A binder for this site on YoeB, a putative bacterial mRNA interferase, has to satisfy acidic, basic and hydrophobic side chains lying close together across a helix, several strands and their loops. Covering the nonpolar patches also shields nearby polar groups from water, and those groups then need new partners. The binder here is a nanobody, and both chains are numbered sequentially, with no antibody scheme. Every structure and outcome described is a computational prediction, not a measurement.

Target sequence: MKLVWTLSSWDDYEFWQRTDARMVEKINDLIRNAKRTPFAGLGKPEPLKGDMAGYWSRRITAEHRFVYRVSGSGSEQRLEVIQCRFHYQ

Starting nanobody: QVQLVESGGGLVRTGGSLRLSCAASGSISSHYFFKWYRQAPGLQREWIATIFSDDMTGYASSVEGRFTGSRENEETVYLYLNNLEPEDTAVYYCEVHDYRGNTRYWGQGTQVTVSS

Co-folded model of the target and the binder:
């Protein structure tokens, strides 16, 4: 499964790299788990609604979410990371 | 501040196509999601598309398969409207959502009218 970032989600990830290595480790655990079990497992995965329909959220902390989608099939399957800082509302 | 201008609306026959565009200016950052909404007369504003990048998009079920969003660059997105029907008649709005502070910026809208 390919790992794909947006400019915004990569900026979020770099922010944690500069400021809090523990957050980076949590995000890395979520990525590994989401690759194995896209819709279940670590971080209480739940589907998003409304203007984020088709996307999923896992908890990093109370204040921060890991937002992603799995798209494609077989060798073209992708884990698309949309956001890994802040809590959308 | 972010300023948004939509364009590309117009009158089209059933089955026709249009391309809408949204140009953003001002303090654009990487924490922005571009979204398309529409509002038909007497109805609530309806989300129709979110554009994260040129190949990472999400759609409402009512338009999936007919509408396609794309992102030209950090300031410009498009919405391709295909196989238009009279119920697609609405004012189409572009929104920039800064998820850092959950601030939403809106354009003035562009009218799409689909005749039978």
């Amino acid at each position: 499964m390919k790992l794909v970032w947006t400019l915004s989600s990569w900026d979020d990830y770099e922010f944690w790299q500069r400021t809090d290595a523990r957050m980076v480790e949590k995000i890395n655990d979520l990525i590994r788990n989401a690759k194995r079990t896209p819709f279940a497992g670590l971080g209480k995965p739940e589907p998003l609604k409304g203007d984020m329909a088709g996307y999923w959220s896992r908890r990093i902390t109370a204040e921060h979410r890991f937002v992603y989608r799995v798209s494609g099939s077989g060798s073209e399957q992708r884990l698309e990371v949309i956001q890994c800082r802040f809590h959308y509302q | 501040q972010v300023q948004l201008v939509e364009s590309g609306g117009g009158l089209v026959r059933t089955g026709g196509s249009l391309r809408l565009s949204c140009a953003a200016s001002g303090s654009i950052s990487s924490h922005y999601f571009f979204k398309w909404y529409r509002q038909a007369p007497g109805l609530q504003r309806e989300w129709i598309a979110t554009i994260f990048s040129d190949d990472m998009t999400g759609y409402a079920s009512s338009v999936e398969g007919r509408f396609t969003g794309s992102r030209e660059n950090e300031e410009t997105v498009y919405l391709y409207l295909n196989n238009l029907e009279p119920e697609d008649t609405a004012v189409y709005y572009c929104e920039v959502h800064d998820y850092r502070g959950n601030t939403r910026y809106w354009g003035q809208g562009t009218q799409v009218t689909v005749s039978s």

At the start, the binder's Lys35, Tyr37, Trp47, Thr50 and Arg104 gather around target Asp51. CDR2 lies against the target's strands, while CDR3 reaches from the helix carrying Asp12 to the C-terminal loop. Each design is built on, and compared with, the template, meaning the best sequence so far.

The first design, His31Lys/Thr57Ala/Gly58Val, is predicted to be severely damaging. In the template, His31 of CDR1 and Gly58 of CDR2 only graze the target, and Thr57 hydrogen-bonds through its backbone to target Arg69. The variant has no reliable pose. Valine may crowd a spot suited to glycine, but the three effects cannot be separated.

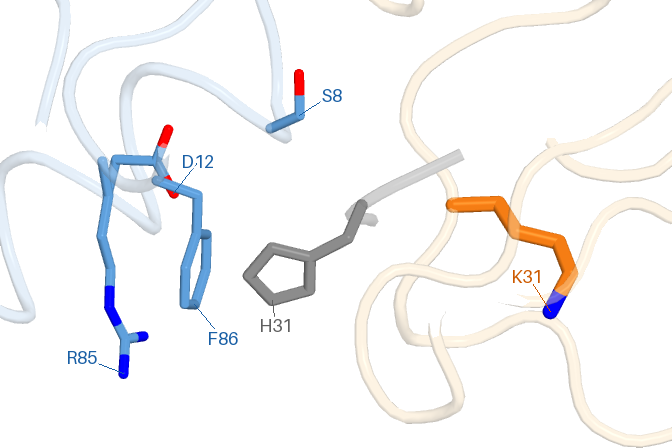
His31Lys overlaid on the template's pose near target Ser8, Asp12, Arg85 and Phe86, with the old side chain gray, the new one orange and target residues blue. Each close-up shows one of several predicted models, with close polar atoms joined by dashes; the text goes by what most predictions agree on, which may be fewer bonds.

Phe52Tyr/Tyr99Arg underperforms badly in silico. Phe52 in CDR2 rests on target Met52, Tyr55 and Ile82, while Tyr99 in CDR3 lies across target Ser8, Asp12, Gln83 and Phe86, hydrogen-bonding to the first two. Both packing sites change at once, and no dependable complex emerges to show what the new side chains do.

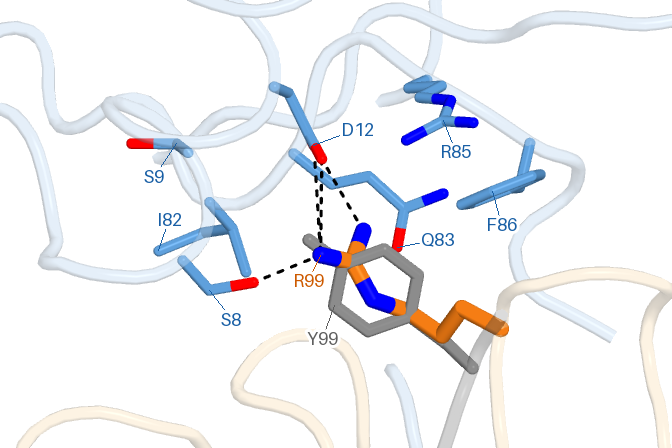
Tyr99Arg among target Ser8, Asp12, Gln83, Arg85 and Phe86.

With Lys35Asn/Thr50Asp/Gly58Ala, the modelled interface deteriorates sharply, leaving no convincing pose. The template's Lys35 forms a salt bridge with target Asp51, and Thr50 hydrogen-bonds to that residue's backbone. Removing a positive charge and adding a negative one beside this carboxylate is a likely cause, although Ala58 may contribute.

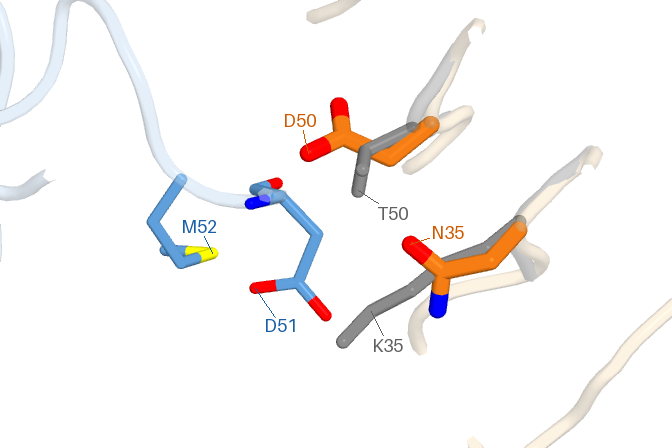
Thr50Asp and Lys35Asn overlaid on the template's pose beside target Asp51 and Met52.

Thr57Ile/His97Tyr/Tyr99Arg is predicted to be advantageous and becomes the template. In CDR3, His97 only brushes target Gln89, whereas the longer Tyr97 packs against target Tyr88 and hydrogen-bonds to the Gln89 backbone. Arg99 keeps the packing on target Gln83 and Phe86, forms a salt bridge with Asp12 and bonds to the backbone of Arg85. Ile57 loses the backbone bond to target Arg69, so the gain plausibly comes from CDR3. Arginine at 99 is evidently acceptable in this combination.

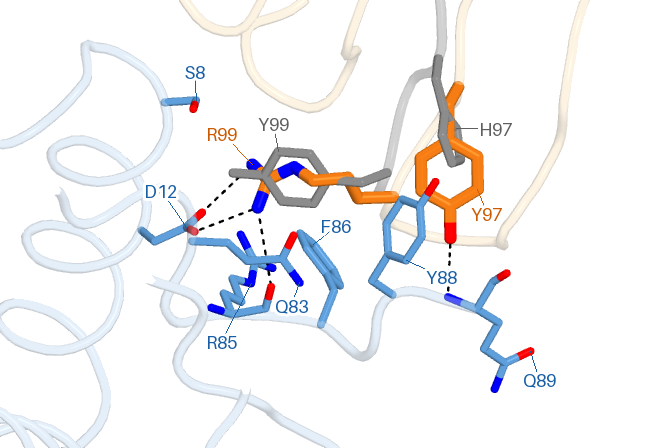
Tyr99Arg and His97Tyr with target Asp12, Gln83, Arg85, Phe86, Tyr88 and Gln89.

Phe33His/Gly58Arg/Tyr97Phe falls far short of the new template in silico and yields no trustworthy pose. It puts a more polar ring where Phe33 of CDR1 touches target Ile82, removes the Tyr97 hydroxyl near the Gln89 backbone, and brings a bulky cation close to target Arg69. Any of these could be costly.

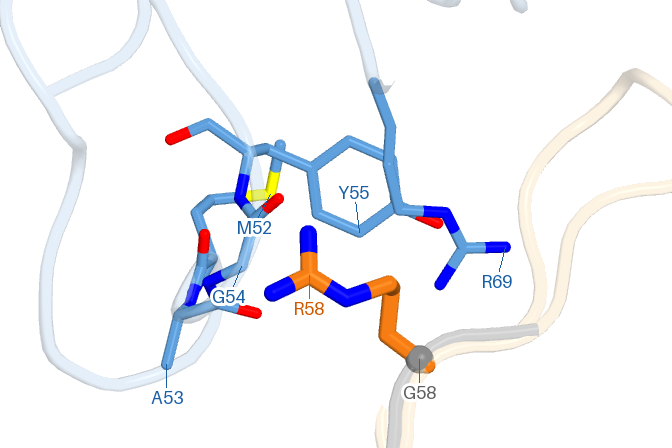
Gly58Arg overlaid on the template's pose near target Ala53, Tyr55 and Arg69.

For Ile57Thr/Asp98Asn/Arg99Tyr, the prediction is heavy damage, again without a settled pose. Ile57 makes only glancing contact and Asp98 has no steady partner, so the most visible sacrifice is the salt bridge from Arg99 to target Asp12. The starting design does dock with Thr57 and Tyr99, however, so Asn98 or the combination may matter.

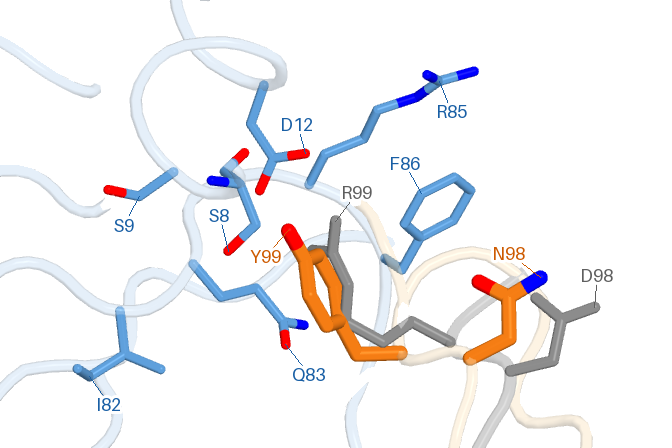
Arg99Tyr and Asp98Asn overlaid on the template's pose near target Asp12, Gln83, Arg85 and Phe86.

The modelled interface improves with Phe33Trp/Phe52Tyr/Asp54Ser, and all three are carried forward. The larger indole of Trp33 extends from target Ile82 to Met52 and Gln83. Tyr52 stays on target Tyr55 and Ile82 but leaves Met52, and position 54 has no steady contact before or after. The binder's His31 now packs on target Asp11, while Lys35 loses touch with target Tyr88. Wider coverage by tryptophan is a reasonable explanation, though it is not isolated. Tyr52 and Arg99, damaging as a pair in the starting sequence, coexist here.

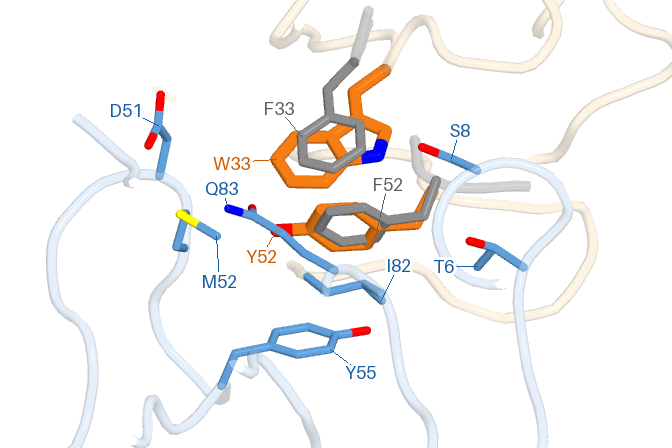
Phe52Tyr and Phe33Trp against target Met52, Tyr55, Ile82 and Gln83.

Asp55Glu/Gly58Gln/Arg99His is predicted to be strongly damaging. Glu55 in CDR2 keeps the charge of aspartate but not its salt bridge to target Arg78, which suggests that length matters. His99 hydrogen-bonds to target Ser8 and Asp12, yet gives up the salt bridge and the bond to the Arg85 backbone. Gln58 finds target Tyr55 and the Ala53 backbone, but the binder's Thr50 and Ile57 lose their bonds to target Asp51 and Arg69, the latter having re-formed in the template. New contacts evidently need not repay those displaced.

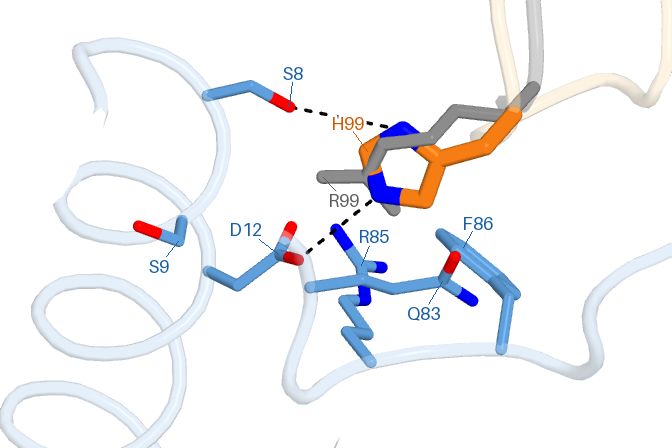
Arg99His near target Ser8, Asp12, Gln83 and Arg85.

Tyr52Phe/Ile57Leu/Arg99Gly also underperforms by a wide margin in silico, with no clear pose. The two CDR2 substitutions are conservative. Glycine at 99, by contrast, removes the whole side chain linking target Ser8, Asp12 and Arg85 and may loosen CDR3, making it the likeliest cause.

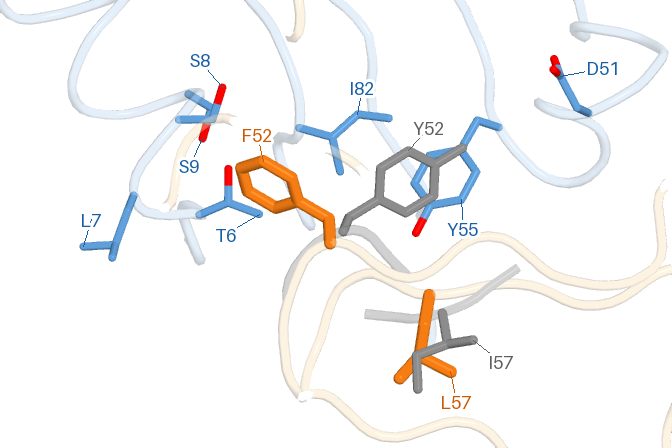
Tyr52Phe and Ile57Leu overlaid on the template's pose near target Thr6, Tyr55 and Ile82.

With His31Ser/Arg100Glu, the modelled interface deteriorates. His31 packs on and hydrogen-bonds to target Asp11, whereas the shorter serine touches Ser8 instead. Glu100 in CDR3 still lies on target Phe86, as arginine did, but reverses the charge next to an aromatic face, which generally prefers cations. Either change could outweigh the new hydrogen bonds from Trp33 to target Ser8 and from Tyr97 to target Gln89.

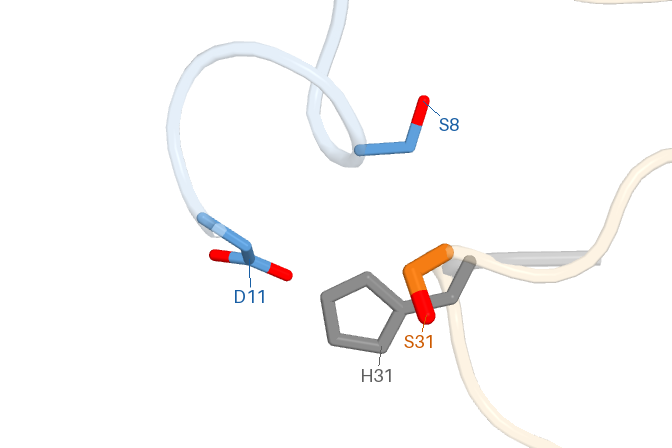
His31Ser beside target Ser8 and Asp11.

Tyr52Phe/Gly101Thr outperforms the template in silico and replaces it. Phe52 regains target Met52 alongside Tyr55 and Ile82, and the binder's Trp33, Lys35 and Tyr97 all pick up contact with target Tyr88. Thr101, like the glycine before it, has no steady partner, but it may restrain CDR3. The benefit could come from either position, and both rings at 52 have now appeared in improved designs.

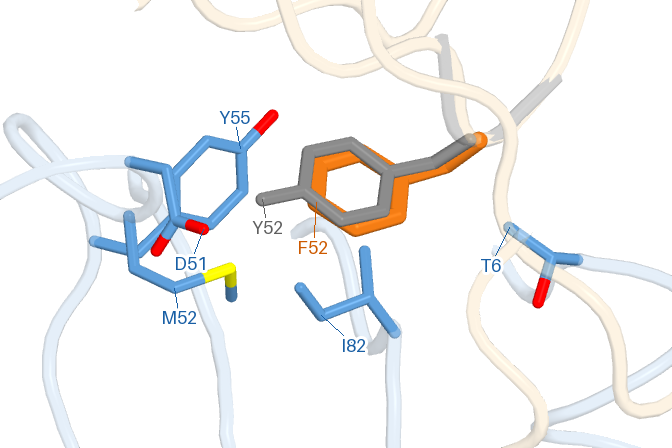
Tyr52Phe with target Met52, Tyr55 and Ile82.

Trp33Tyr/Met56Leu/Arg99Tyr is predicted to do substantial damage. Tyr33 hydrogen-bonds to target Gln83 but no longer reaches Met52. In CDR2, the branched Leu56 touches only target Glu80, where flexible methionine also covers Val4 and Thr6. Tyr99 packs broadly but offers target Asp12 a neutral hydrogen bond in place of a salt bridge, and the binder's Asp55 parts from target Arg78. The cost is probably shared between thinner packing and lost charge pairs.

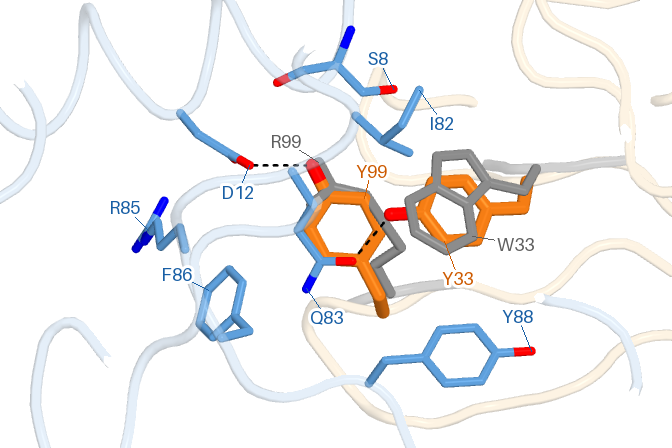
Arg99Tyr and Trp33Tyr with target Asp12, Ile82, Gln83, Phe86 and Tyr88.

Phe34Met, on its own, is predicted to be advantageous and is kept. Neither side chain at this CDR1 position has steady contact with the target. Nearby, Ser30 gains packing on target Asp11, and Lys35 loses packing on target Asp51 while keeping the salt bridge. The contacts do not explain the gain, which may reflect how the nanobody's interior supports CDR1.

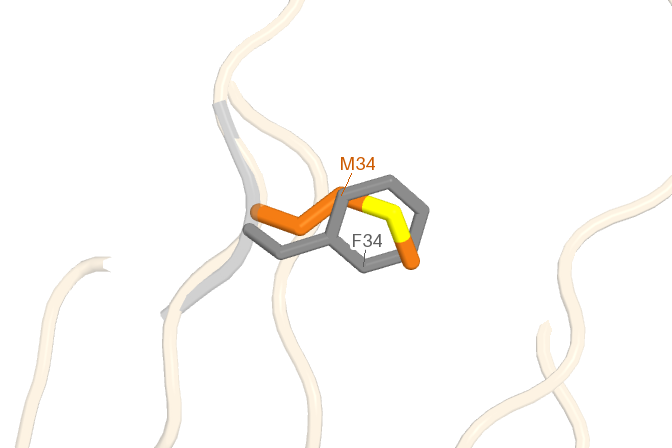
Phe34Met, with no target residue close enough to be drawn.

The modelled interface deteriorates greatly under Asp55Arg/Asn102Asp. Arg55 puts a like charge where aspartate pairs with target Arg78, and that contact disappears. Asn102 in CDR3 packs on target Gln89 and bonds to its backbone, whereas Asp102 does neither, perhaps because it cannot donate a side-chain hydrogen bond and is repelled by the chain's terminal carboxylate. Tyr97 and Arg104 also lose their bonds to this target loop.

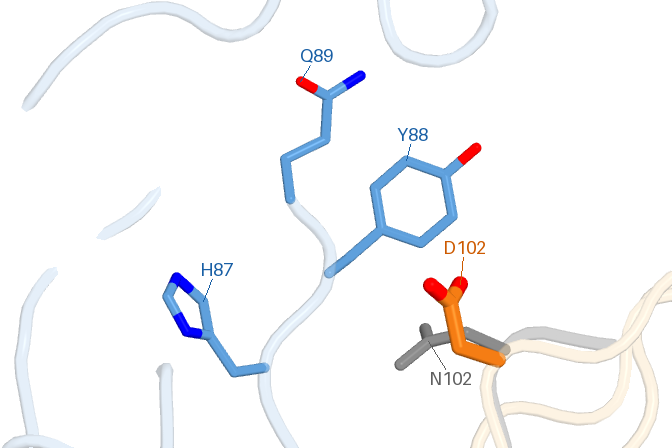
Asn102Asp near target His87, Tyr88 and Gln89.

Arg104Phe alone underperforms severely in silico. Arg104 in CDR3 forms a salt bridge with target Asp51 and a hydrogen bond with target Tyr88, and phenylalanine makes no steady contact in its place. The pose shifts, and the binder's Ser30, His31 and Trp33 lose their packing on target Asp11, Phe86 and Ile82, respectively. This arginine therefore appears to help orient the whole nanobody.

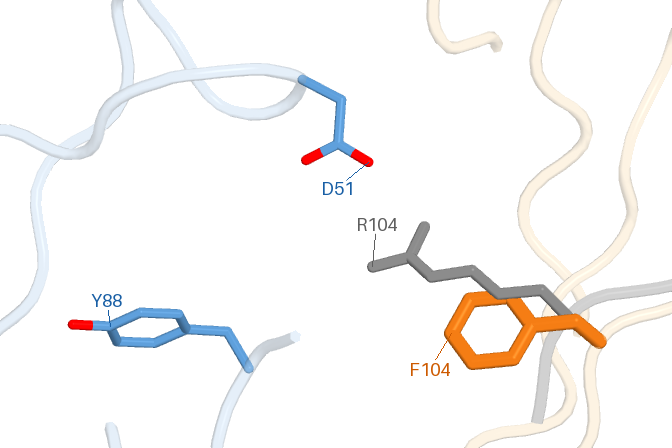
Arg104Phe beside target Asp51 and Tyr88.

Ile57Thr/Tyr97His, which restores two starting residues, is predicted to be highly damaging. His97 still packs on target Tyr88 but misses the Gln89 backbone, and Thr57 loses the backbone bond to target Arg69. Threonine makes that bond in the starting design, so its loss seems to depend on the surroundings. Extra contacts from the binder's Lys35, Arg99 and Asn102 do not compensate, which supports keeping Ile57 and Tyr97 as a pair.

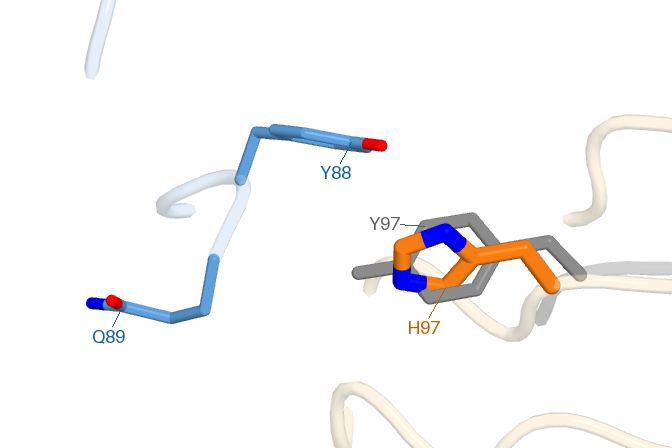
Tyr97His next to target Tyr88 and Gln89.

The best design overall is the template that follows Phe34Met, carrying Phe33Trp/Phe34Met/Asp54Ser/Thr57Ile/His97Tyr/Tyr99Arg/Gly101Thr relative to the start. It far outperforms the starting nanobody in silico, and its interface is predicted with confidence.

Final nanobody: QVQLVESGGGLVRTGGSLRLSCAASGSISSHYWMKWYRQAPGLQREWIATIFSSDMIGYASSVEGRFTGSRENEETVYLYLNNLEPEDTAVYYCEVYDRRTNTRYWGQGTQVTVSS

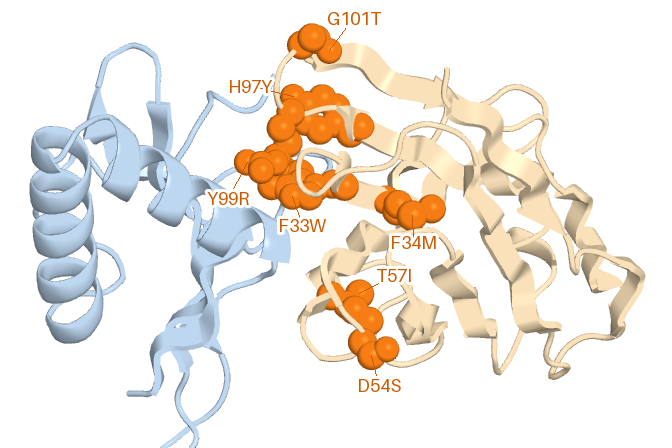
The whole final complex, with the target pale blue, the binder pale orange and side chains that differ from the start as orange spheres.

The predictions favor a binder that answers this target's charges with well-placed partners. Target Asp51 takes cations at binder positions 35 and 104, backed by hydrogen bonds from Tyr37, Trp47 and Thr50, and Arg104 has the most direct support. Target Asp12 is best met by arginine at 99, and target Arg78 by a short aspartate at 55. The hydrophobic patch around target Ile82 suits tryptophan at 33 and phenylalanine or tyrosine at 52, with Met56 and Ile57 along the neighbouring strands. The target's C-terminal loop suits tyrosine at 97 and asparagine at 102, which combine packing with backbone hydrogen bonds. Methionine at 34 is favored without touching the target.

The predictions argue against removing or reversing these charges, placing an acid beside target Asp51 or Gln89, and shortening the side chains at binder positions 31, 33, 97 and 99. Every design that replaces Gly58 also fares far worse in silico. Apart from positions 34 and 104, these preferences are inferred from substitutions made together, and they may change with the surrounding sequence.